# Shaping a Nanobody Interface on a MazF-like Toxin

The surface this nanobody covers is a hydrophobic patch formed where β-strands meet a helix, with basic side chains around its rim. It belongs to a PemK-like, MazF-like toxin of a type II toxin-antitoxin system from Pseudovibrio sp. Tun.PSC04-5.I4. All structures and binding effects described here are computed predictions, and none has been measured.

Target sequence: MRQGDLFQYRYLWAYQAKRGEEAGRKSRPCCLVIKVRDQLALFPCTTQEPEGRGRIYLEIPDLERKRANLDTRSFIVLDEFNIVRDGQLYDFESLRPQGQFSEQFLRKIARVLKDARAEKRQIQNTHRT

Starting nanobody sequence: QVQLVESGGGLVQAGGSLRLSCAASGRTDDIAAAGWFRQAPGKEREIVGAIYDILGITYYADSVRGRVTISRDYAQNTVYLQMNSLKPEDTAVYYCAATDGLFSTSVTEPEAYDYWGQGTQVTVSS

Predicted starting complex, target first:
């Protein structure tokens, strides 16, 4: 598993976790943005532009969308993520990535996250078990 | 462009606790990750733990897991290493390190870090 890889993953949205849900309802493309030894930070992709003031996301450029094998106009949500450990990979449909974002796009994602951090905006962390 | 200064080292008896501080100055807004390393005489510098500043993800070496905690005070631009249940084997010079690399896949390696403090001595007596 490499940074920038996309996986079909049963992502657990922050609002679902707050309601006590312990599993995602369906698989969706998620990007592995940060890997620290056995910790994987997965950010969800969606075809619906996030609504609401203060949401943090990027529209995925067409070249990156094709590199990631995303069929339609898509967004990566950056104000929440799931952390999963290497020994707890049950929610992956496959451990083979469906595609991969470029290093250049990963750097753009990192800049957005750093800017959000500097502005003290909240980024929700959901630990998966 | 980033200066790091460690403090809080000293002599402590086995079983005791210490809190190390790493004050950062300069262009601290660019820091993506910070780490604590240690080097005992005759040994290679080794990771103690790291924090990805962007997401607050932490890593700890197996030799210290459960006994140390890394935290960050963003208002004071300071990274802390809380060490509990200290053992003589923890005796070393402790170094704070930081990188402005946007995503490093090797924050456990010294080569991932651009900025280093001068170190603070921790001595744990029997």
């Amino acid at each position: 598993m490499r940074q920038g890889d996309l996986f079909q993953y049963r992502y657990l949205w922050a609002y679902q976790a707050k309601r006590g849900e312990e599993a995602g309802r369906k698989s969706r493309p998620c990007c592995l943005v940060i890997k620290v030894r056995d910790q994987l930070a997965l950010f969800p992709c969606t075809t619906q532009e996030p609504e609401g003031r203060g949401r943090i996301y990027l529209e995925i450029p067409d070249l990156e969308r094709k590199r990631a094998n995303l069929d339609t106009r898509s967004f990566i949500v950056l104000d929440e993520f799931n952390i999963v450990r290497d020994g707890q990979l049950y929610d992956f449909e496959s451990l083979r990535p469906q595609g991969q974002f470029s290093e250049q796009f990963l750097r753009k994602i990192a800049r957005v996250l750093k800017d959000a951090r500097a502005e003290k905006r909240q980024i929700q962390n959901t630990h998966r078990t | 462009q980033v200066q790091l200064v460690e403090s809080g080292g000293g002599l402590v008896q086995a079983g005791g606790s210490l809190r190390l501080s790493c004050a950062a100055s300069g262009r601290t807004d660019d820091i993506a990750a910070a780490g604590w390393f240690r080097q005992a005489p005759g040994k290679e510098r080794e990771i103690v733990g790291a924090i990805y500043d962007i997401l607050g993800i932490t890593y700890y070496a197996d030799s210290v897991r459960g006994r140390v905690t890394i935290s960050r005070d963003y208002a004071q631009n300071t990274v802390y290493l809380q060490m509990n249940s200290l053992k003589p084997e923890d005796t070393a010079v402790y170094y704070c390190a930081a990188t402005d690399g946007l995503f490093s896949t090797s924050v456990t390696e010294p080569e991932a870090y651009d900025y280093w403090g001068q170190g603070t001595q921790v001595t744990v007596s029997s």

Numbering runs sequentially along each chain and follows no antibody scheme. Target residues are always identified as such, and all others belong to the nanobody, whose binding loops are CDR1, CDR2 and CDR3. Each trial alters the parent sequence, meaning the best design so far.

## The hydrophobic patch and the helix

Trial 1 makes the swaps Leu55Ile/Leu102Ile. Leu55 in CDR2 sits among target Ile34, Phe43, Phe81 and Leu113, while Leu102 in CDR3 rests on target Ala110. The mutant should bind about as well as the parent sequence, by prediction, and is not kept. Ile55 loses target Phe43, and Ile102 moves to target Ile34 and Leu106, adding a backbone hydrogen bond with target Gln3. The gains and losses may cancel.

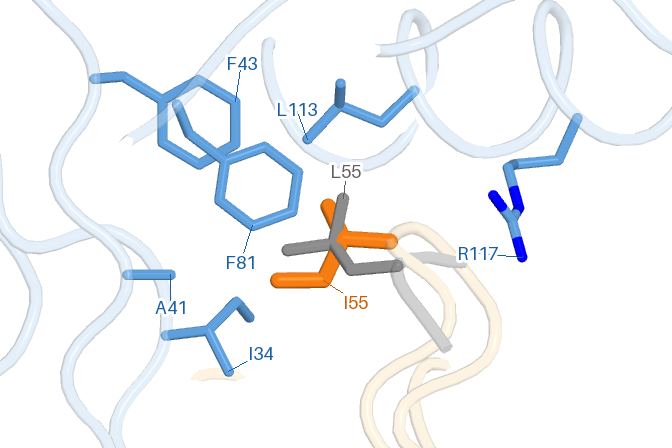
Leu55Ile near target Ile34, Phe43, Phe81 and Leu113, with the old side chain gray, the new one orange and target residues blue. The close-ups each come from a single predicted structure, whose polar contacts are dashed; only those that persist from model to model count as bonds in the text.

Trial 2 brings us to Tyr52Arg/Leu102Asn. Tyr52 covers target Ile34 and Val36, and Leu102 meets target Ala110. The pair is predicted to hurt binding. The variant cannot be placed reliably, so its contacts are unknown, but a charge and an amide probably make poor partners for these nonpolar groups.

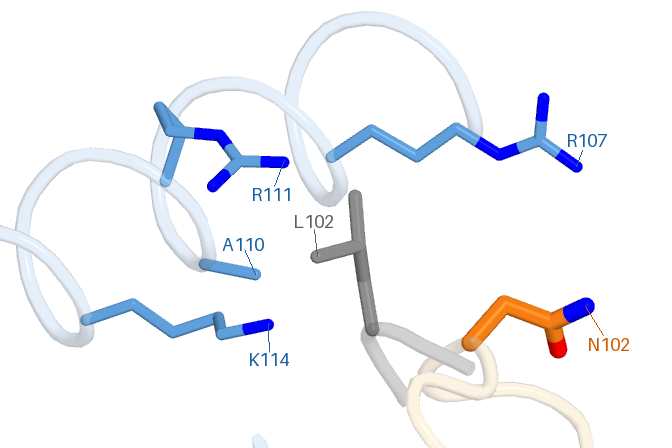
Leu102Asn, laid onto the earlier design's pose, near target Arg107, Ala110, Arg111 and Lys114.

Trial 3 tests Ala32Gly/Leu102Ile, where Ala32 grazes target Lys114 and Leu102 lies against target Ala110. With both installed, the nanobody is expected to be a roughly equivalent binder. The new residues keep those contacts, suggesting that either aliphatic isomer serves at position 102.

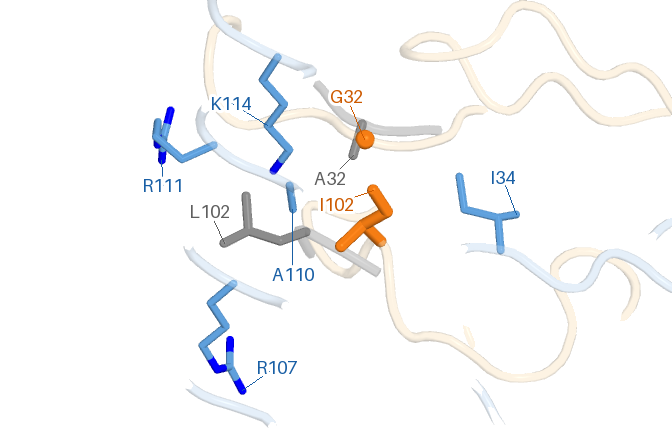
Ala32Gly/Leu102Ile with target Ile34, Arg107, Ala110 and Lys114.

Trial 4 is Ile54Leu/Phe103Leu. Ile54 leans on target Leu113 and Lys114, while Phe103 only brushes target Gln3. There is reason to expect stronger binding, and this variant becomes the parent sequence. Leu54 now touches target Ala110 and Lys114. Leu103 settles against target Leu106 and forms a backbone hydrogen bond with target Gln3. The smaller side chain may let CDR3 seat better, although either swap could account for the gain.

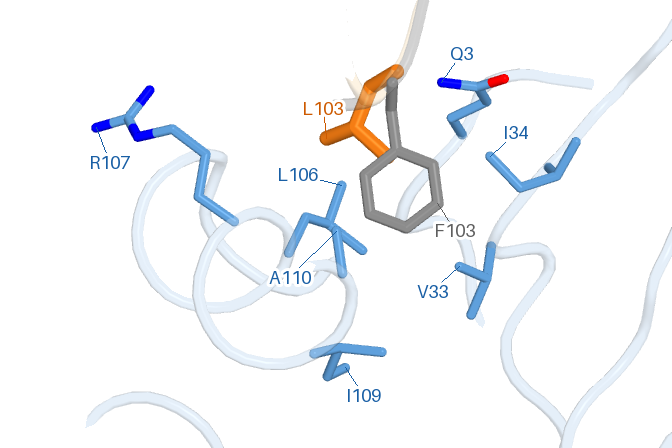
Phe103Leu with target Gln3, Leu106, Arg107 and Ala110.

## The strand edge and its neighboring arginine

Trial 5, Tyr59Phe, removes the hydroxyl from a CDR2 ring lying against target Arg37. If it is applied, predicted binding stays about flat, so the parent sequence stands. Phe59 keeps the contact, which suggests that the ring matters more than the hydroxyl in this background.

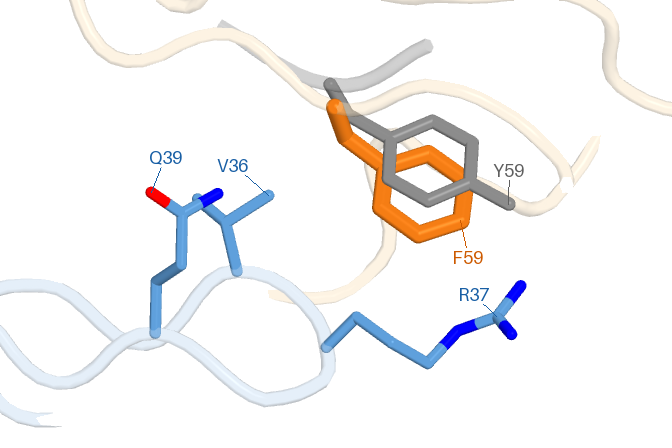
Tyr59Phe with target Val36, Arg37 and Gln39.

Trial 6 makes Tyr52Trp/Tyr59Arg, replacing rings that touch target Ile34 and Arg37, respectively. The mutant is predicted to bind less avidly than the parent sequence. The pose shifts: Trp52 moves to target Val36, Leu54 leaves target Ala110 and Lys114, and Arg59 lies close to target Arg37. Both added bulk and repulsion between the arginines could contribute.

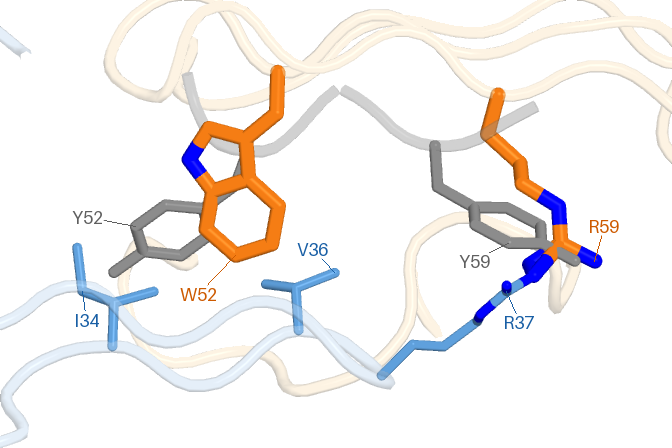
Tyr52Trp/Tyr59Arg with target Ile34, Val36 and Arg37.

For trial 7, consider Tyr59Arg alone, again replacing the ring beside target Arg37. It hurts predicted binding severely. No dependable bound arrangement emerges, but the swap is now isolated. Since phenylalanine is tolerated here, the likely fault is exchanging an aromatic partner of the target's arginine for another positive charge.

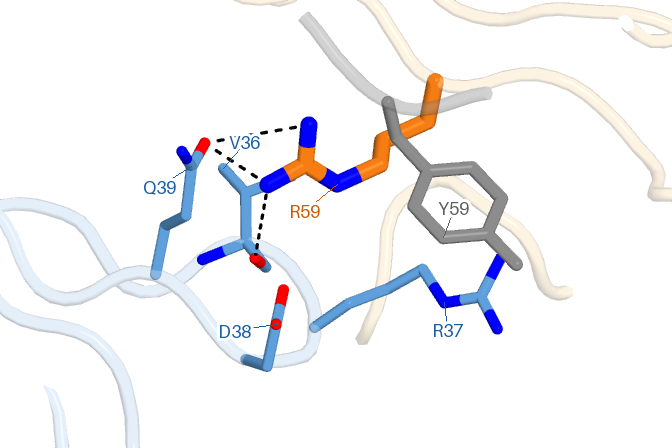
Tyr59Arg with target Val36, Arg37, Asp38 and Gln39.

Trial 8 tests Asp29Thr/Tyr52His. Asp29 in CDR1 has a backbone hydrogen bond with target Lys114, and Tyr52 touches target Ile34. With these swaps installed, the modelled binder proves about equivalent and is set aside. Thr29 keeps the bond, and His52 spans target Ile34 and Val36, so a smaller ring appears adequate.

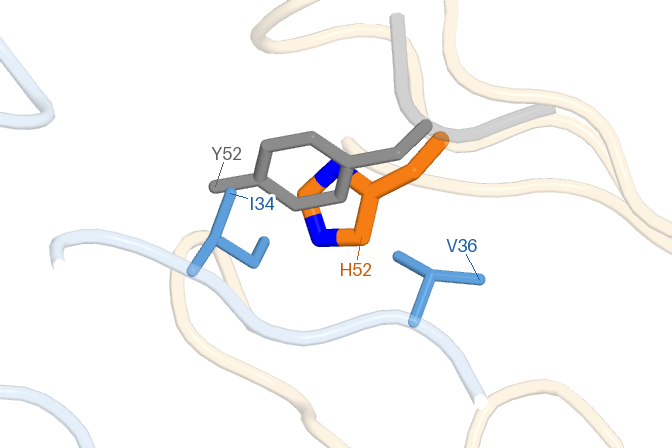
Tyr52His with target Ile34 and Val36.

## The strand face and the flanking loops

Trial 9 exchanges isomers through Leu55Ile/Ile57Leu. Leu55 contacts target Ile34, Phe43, Phe81 and Leu113, and Ile57 covers target Val36 and Ile83. We can expect binding to be neither much stronger nor much weaker. Ile55 retains only target Ile34 and Phe81, while Leu57 adds target Gln39. The strand face seems to accept modest reshaping of its hydrophobic cover.

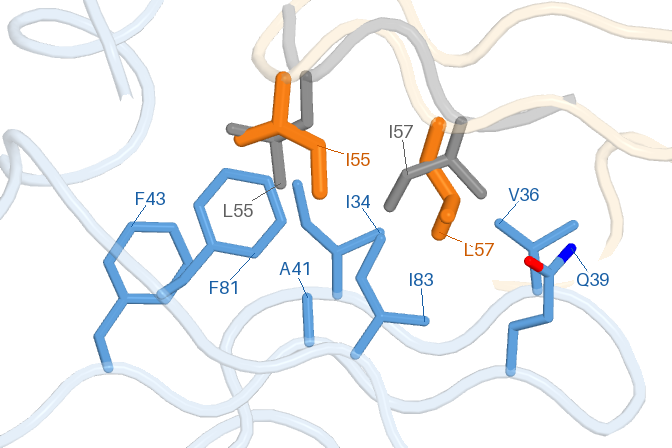
Leu55Ile/Ile57Leu with target Ile34, Val36, Gln39, Phe81 and Ile83.

Trial 10 is Asp29Glu/Leu103Phe. Asp29 and Leu103 have backbone hydrogen bonds with target Lys114 and Gln3, respectively, and Leu103 also touches target Leu106. If the pair is applied, predicted binding goes down. Glu29 has no lasting contact, and Phe103 reaches target Leu106 and Ala110 but loses its hydrogen bond. This agrees with trial 4 in pointing to leucine at 103, though neither trial isolates it.

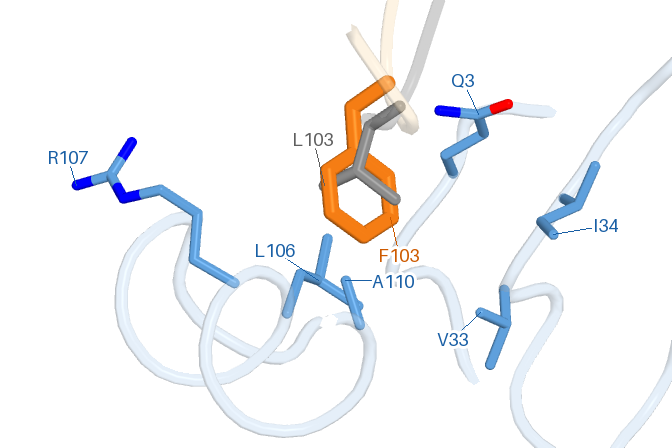
Leu103Phe with target Gln3, Leu106, Arg107 and Ala110.

Trial 11 makes Ser106Gly/Thr108Asp in CDR3. Ser106 has no stable target partner, and Thr108 rests against target Arg37. The mutant is predicted to bind more avidly and becomes the parent sequence. Asp108 forms a salt bridge with target Arg37, while Gly106 remains out of contact. Charge pairing is the likeliest reason, but glycine's backbone freedom may also help.

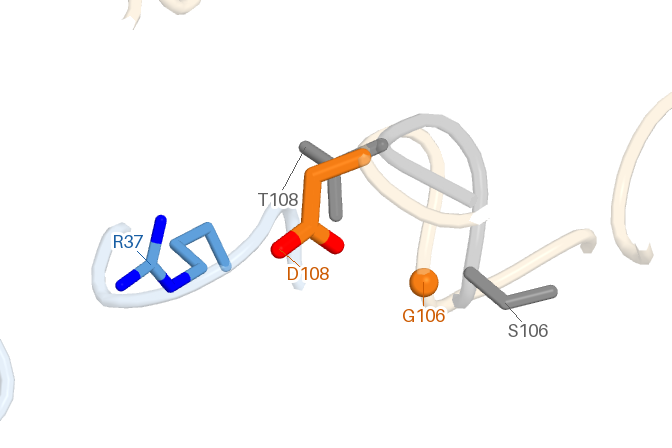
Ser106Gly/Thr108Asp with target Arg37.

Trial 12 turns to Ser104His, at a CDR3 position that only skims target Gln3. It helps predicted binding greatly and is carried forward. His104 itself still makes only glancing contact. Elsewhere, Asp53 gains a salt bridge with target Arg117, Val107 meets target Val36, and Asp29 loses its bond with target Lys114. The local contacts do not explain the gain, which may come indirectly from how the loops sit.

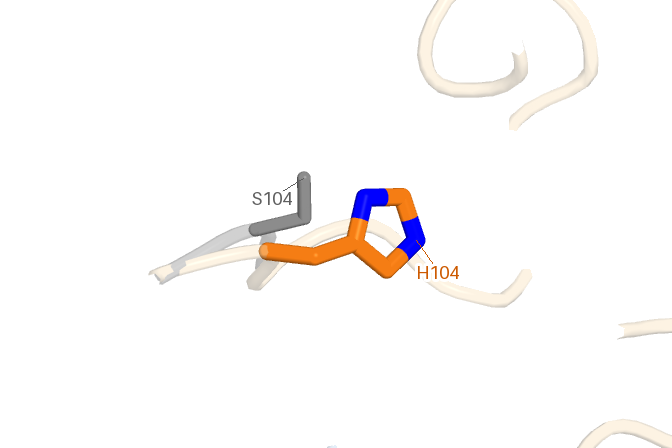
Ser104His, with no target residue close enough to be drawn.

## The helix face and the adjoining pocket

Trial 13 tests Ile31Tyr/Asp53Gln. Both old residues engage target Arg117, Ile31 through a backbone hydrogen bond and Asp53 through a salt bridge. With the pair installed, the nanobody is predicted to be a comparable binder, and the parent sequence stays. Tyr31 disengages, and Gln53 makes a backbone hydrogen bond with target Arg117. Asp30 moves its salt bridge from target Lys114 to target Arg117, and Asp29 takes over the lysine. These neighboring acids appear to compensate.

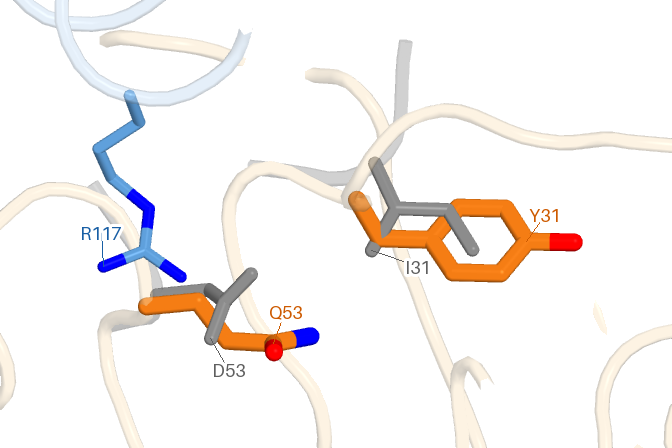
Ile31Tyr/Asp53Gln with target Arg117.

Trial 14 is Leu54Met/Leu102Gly. Leu54 lies along target Leu113, Lys114 and Arg117, and Leu102 covers target Ala110 and Lys114. There is reason to expect much weaker binding. Met54 keeps the same partners, whereas Gly102 holds none. Removing the side chain at 102 is the more plausible cause, since it would uncover the helix and loosen the loop, but that swap is not tested alone.

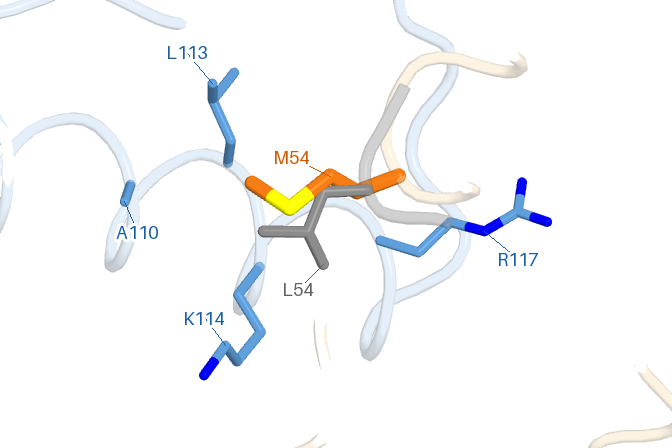
Leu54Met with target Ala110, Leu113, Lys114 and Arg117.

Trial 15 makes Leu55Val/Tyr59Phe. Leu55 fills a pocket of target Ile34, Phe43, Phe81, Leu113 and Ile123, and Tyr59 now both touches and hydrogen bonds to target Arg37. If these swaps are applied, computed binding falls sharply. Val55 no longer reaches target Leu113 or Ile123, Phe59 lacks the hydrogen bond, and the bridge from Asp53 to target Arg117 disappears. Valine may be too short. Yet the hydroxyl could matter too, because the parent sequence in trial 5 had no such bond to lose.

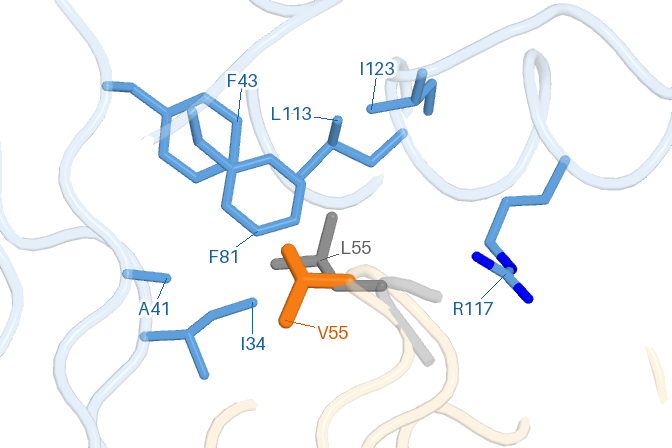
Leu55Val with target Ile34, Phe43, Phe81, Leu113 and Ile123.

## CDR3 between the target's N-terminus and helix

Trial 16 tests Thr105Gln, where the threonine lightly brushes target Gln3 and Lys35. The mutant is predicted to bind far less avidly than the parent sequence. Gln105 finds no steady partner, Asp53 loses its bridge to target Arg117, and Leu103 parts from target Arg107. So little direct contact hardly explains so large an effect, and threonine may instead support the loop's shape.

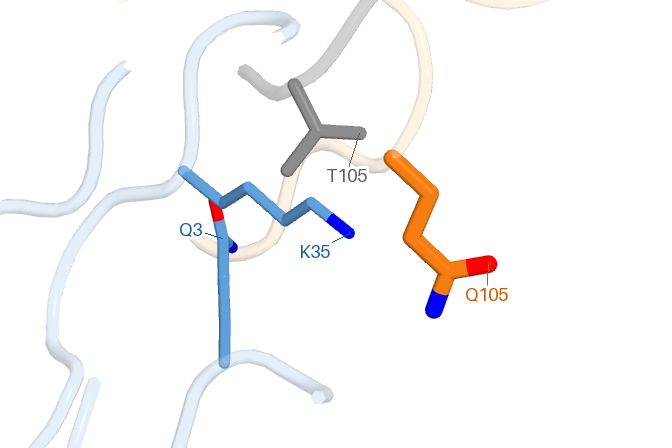
Thr105Gln with target Gln3 and Lys35.

For trial 17, take Gly101Asp, at a position with no persistent target contact. It helps predicted binding and enters the parent sequence. Asp101 forms a salt bridge with target Arg107. CDR2 also adjusts: Tyr52 moves from target Ile34 to target Val36, and Leu55 loses target Phe43 while gaining a backbone hydrogen bond with target Asn125. The new charge pair is the simplest explanation for the improvement.

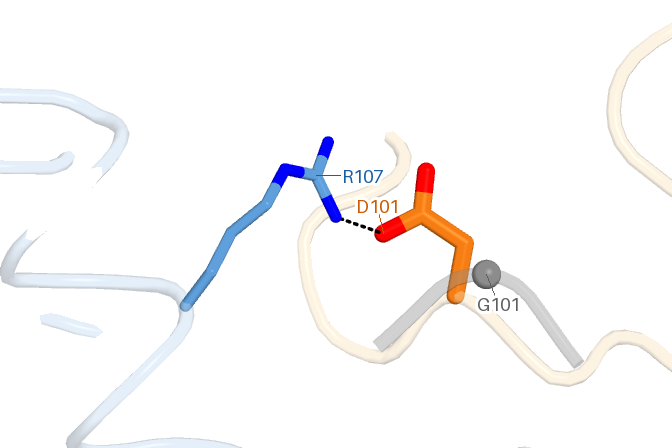
Gly101Asp with target Arg107.

Trial 18 is Tyr52Ser/Leu103Tyr. Tyr52 covers target Val36, while Leu103 touches target Leu106 and Arg107 and has a backbone hydrogen bond with target Gln3. With both swaps installed, the nanobody is expected to be a far inferior binder. The pose shifts, Ser52 scarcely reaches target Ile34 and Val36, and Tyr103 leaves the helix to lie against target Gln3 without the bond. Too little side chain at 52, too much at 103, or both may be responsible.

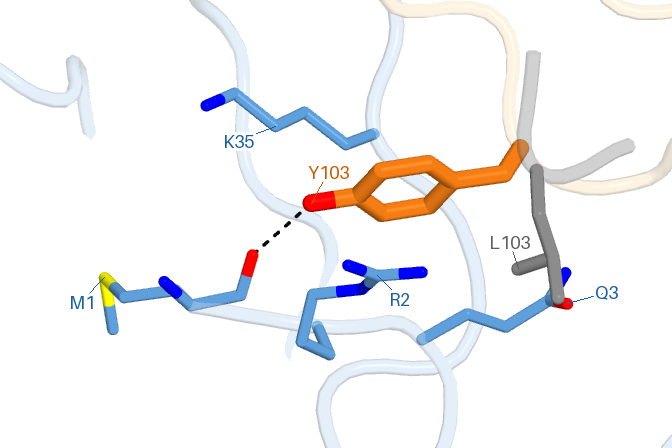
Leu103Tyr, with the old binder laid onto the new pose, near target Met1, Arg2, Gln3 and Lys35.

## The whole interface

The best design is the product of trial 17, carrying Ile54Leu/Gly101Asp/Phe103Leu/Ser104His/Ser106Gly/Thr108Asp. It is predicted to bind far better than the starting nanobody, and its interface is modelled with confidence.

Final sequence: QVQLVESGGGLVQAGGSLRLSCAASGRTDDIAAAGWFRQAPGKEREIVGAIYDLLGITYYADSVRGRVTISRDYAQNTVYLQMNSLKPEDTAVYYCAATDDLLHTGVDEPEAYDYWGQGTQVTVSS

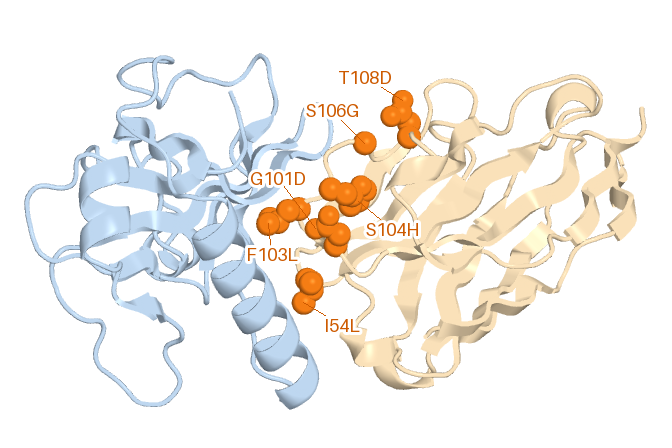
The final complex, with the target pale blue, the binder pale orange and side chains that differ from the start as orange spheres.

The predictions favor a hydrophobic center with acidic edges. Leu55 and Ile57 cover the target's strands, Leu54, Leu102 and Leu103 line its helix, and rings at 52 and 59 meet target Val36 and Arg37. Isoleucine appears acceptable at 55 and 102, as does histidine at 52. Around this center, Asp53, Asp101 and Asp108 pair with target Arg117, Arg107 and Arg37, respectively, while CDR1 adds backbone hydrogen bonds with target Lys114 and Arg117. His104 and Thr105 are favored despite scant direct contact.

The clearest things to avoid are arginine at 59 and glutamine at 105, each tested alone. With less certainty, the paired swaps argue against valine at 55, glycine or asparagine at 102, an aromatic ring at 103, and arginine, tryptophan or serine at 52.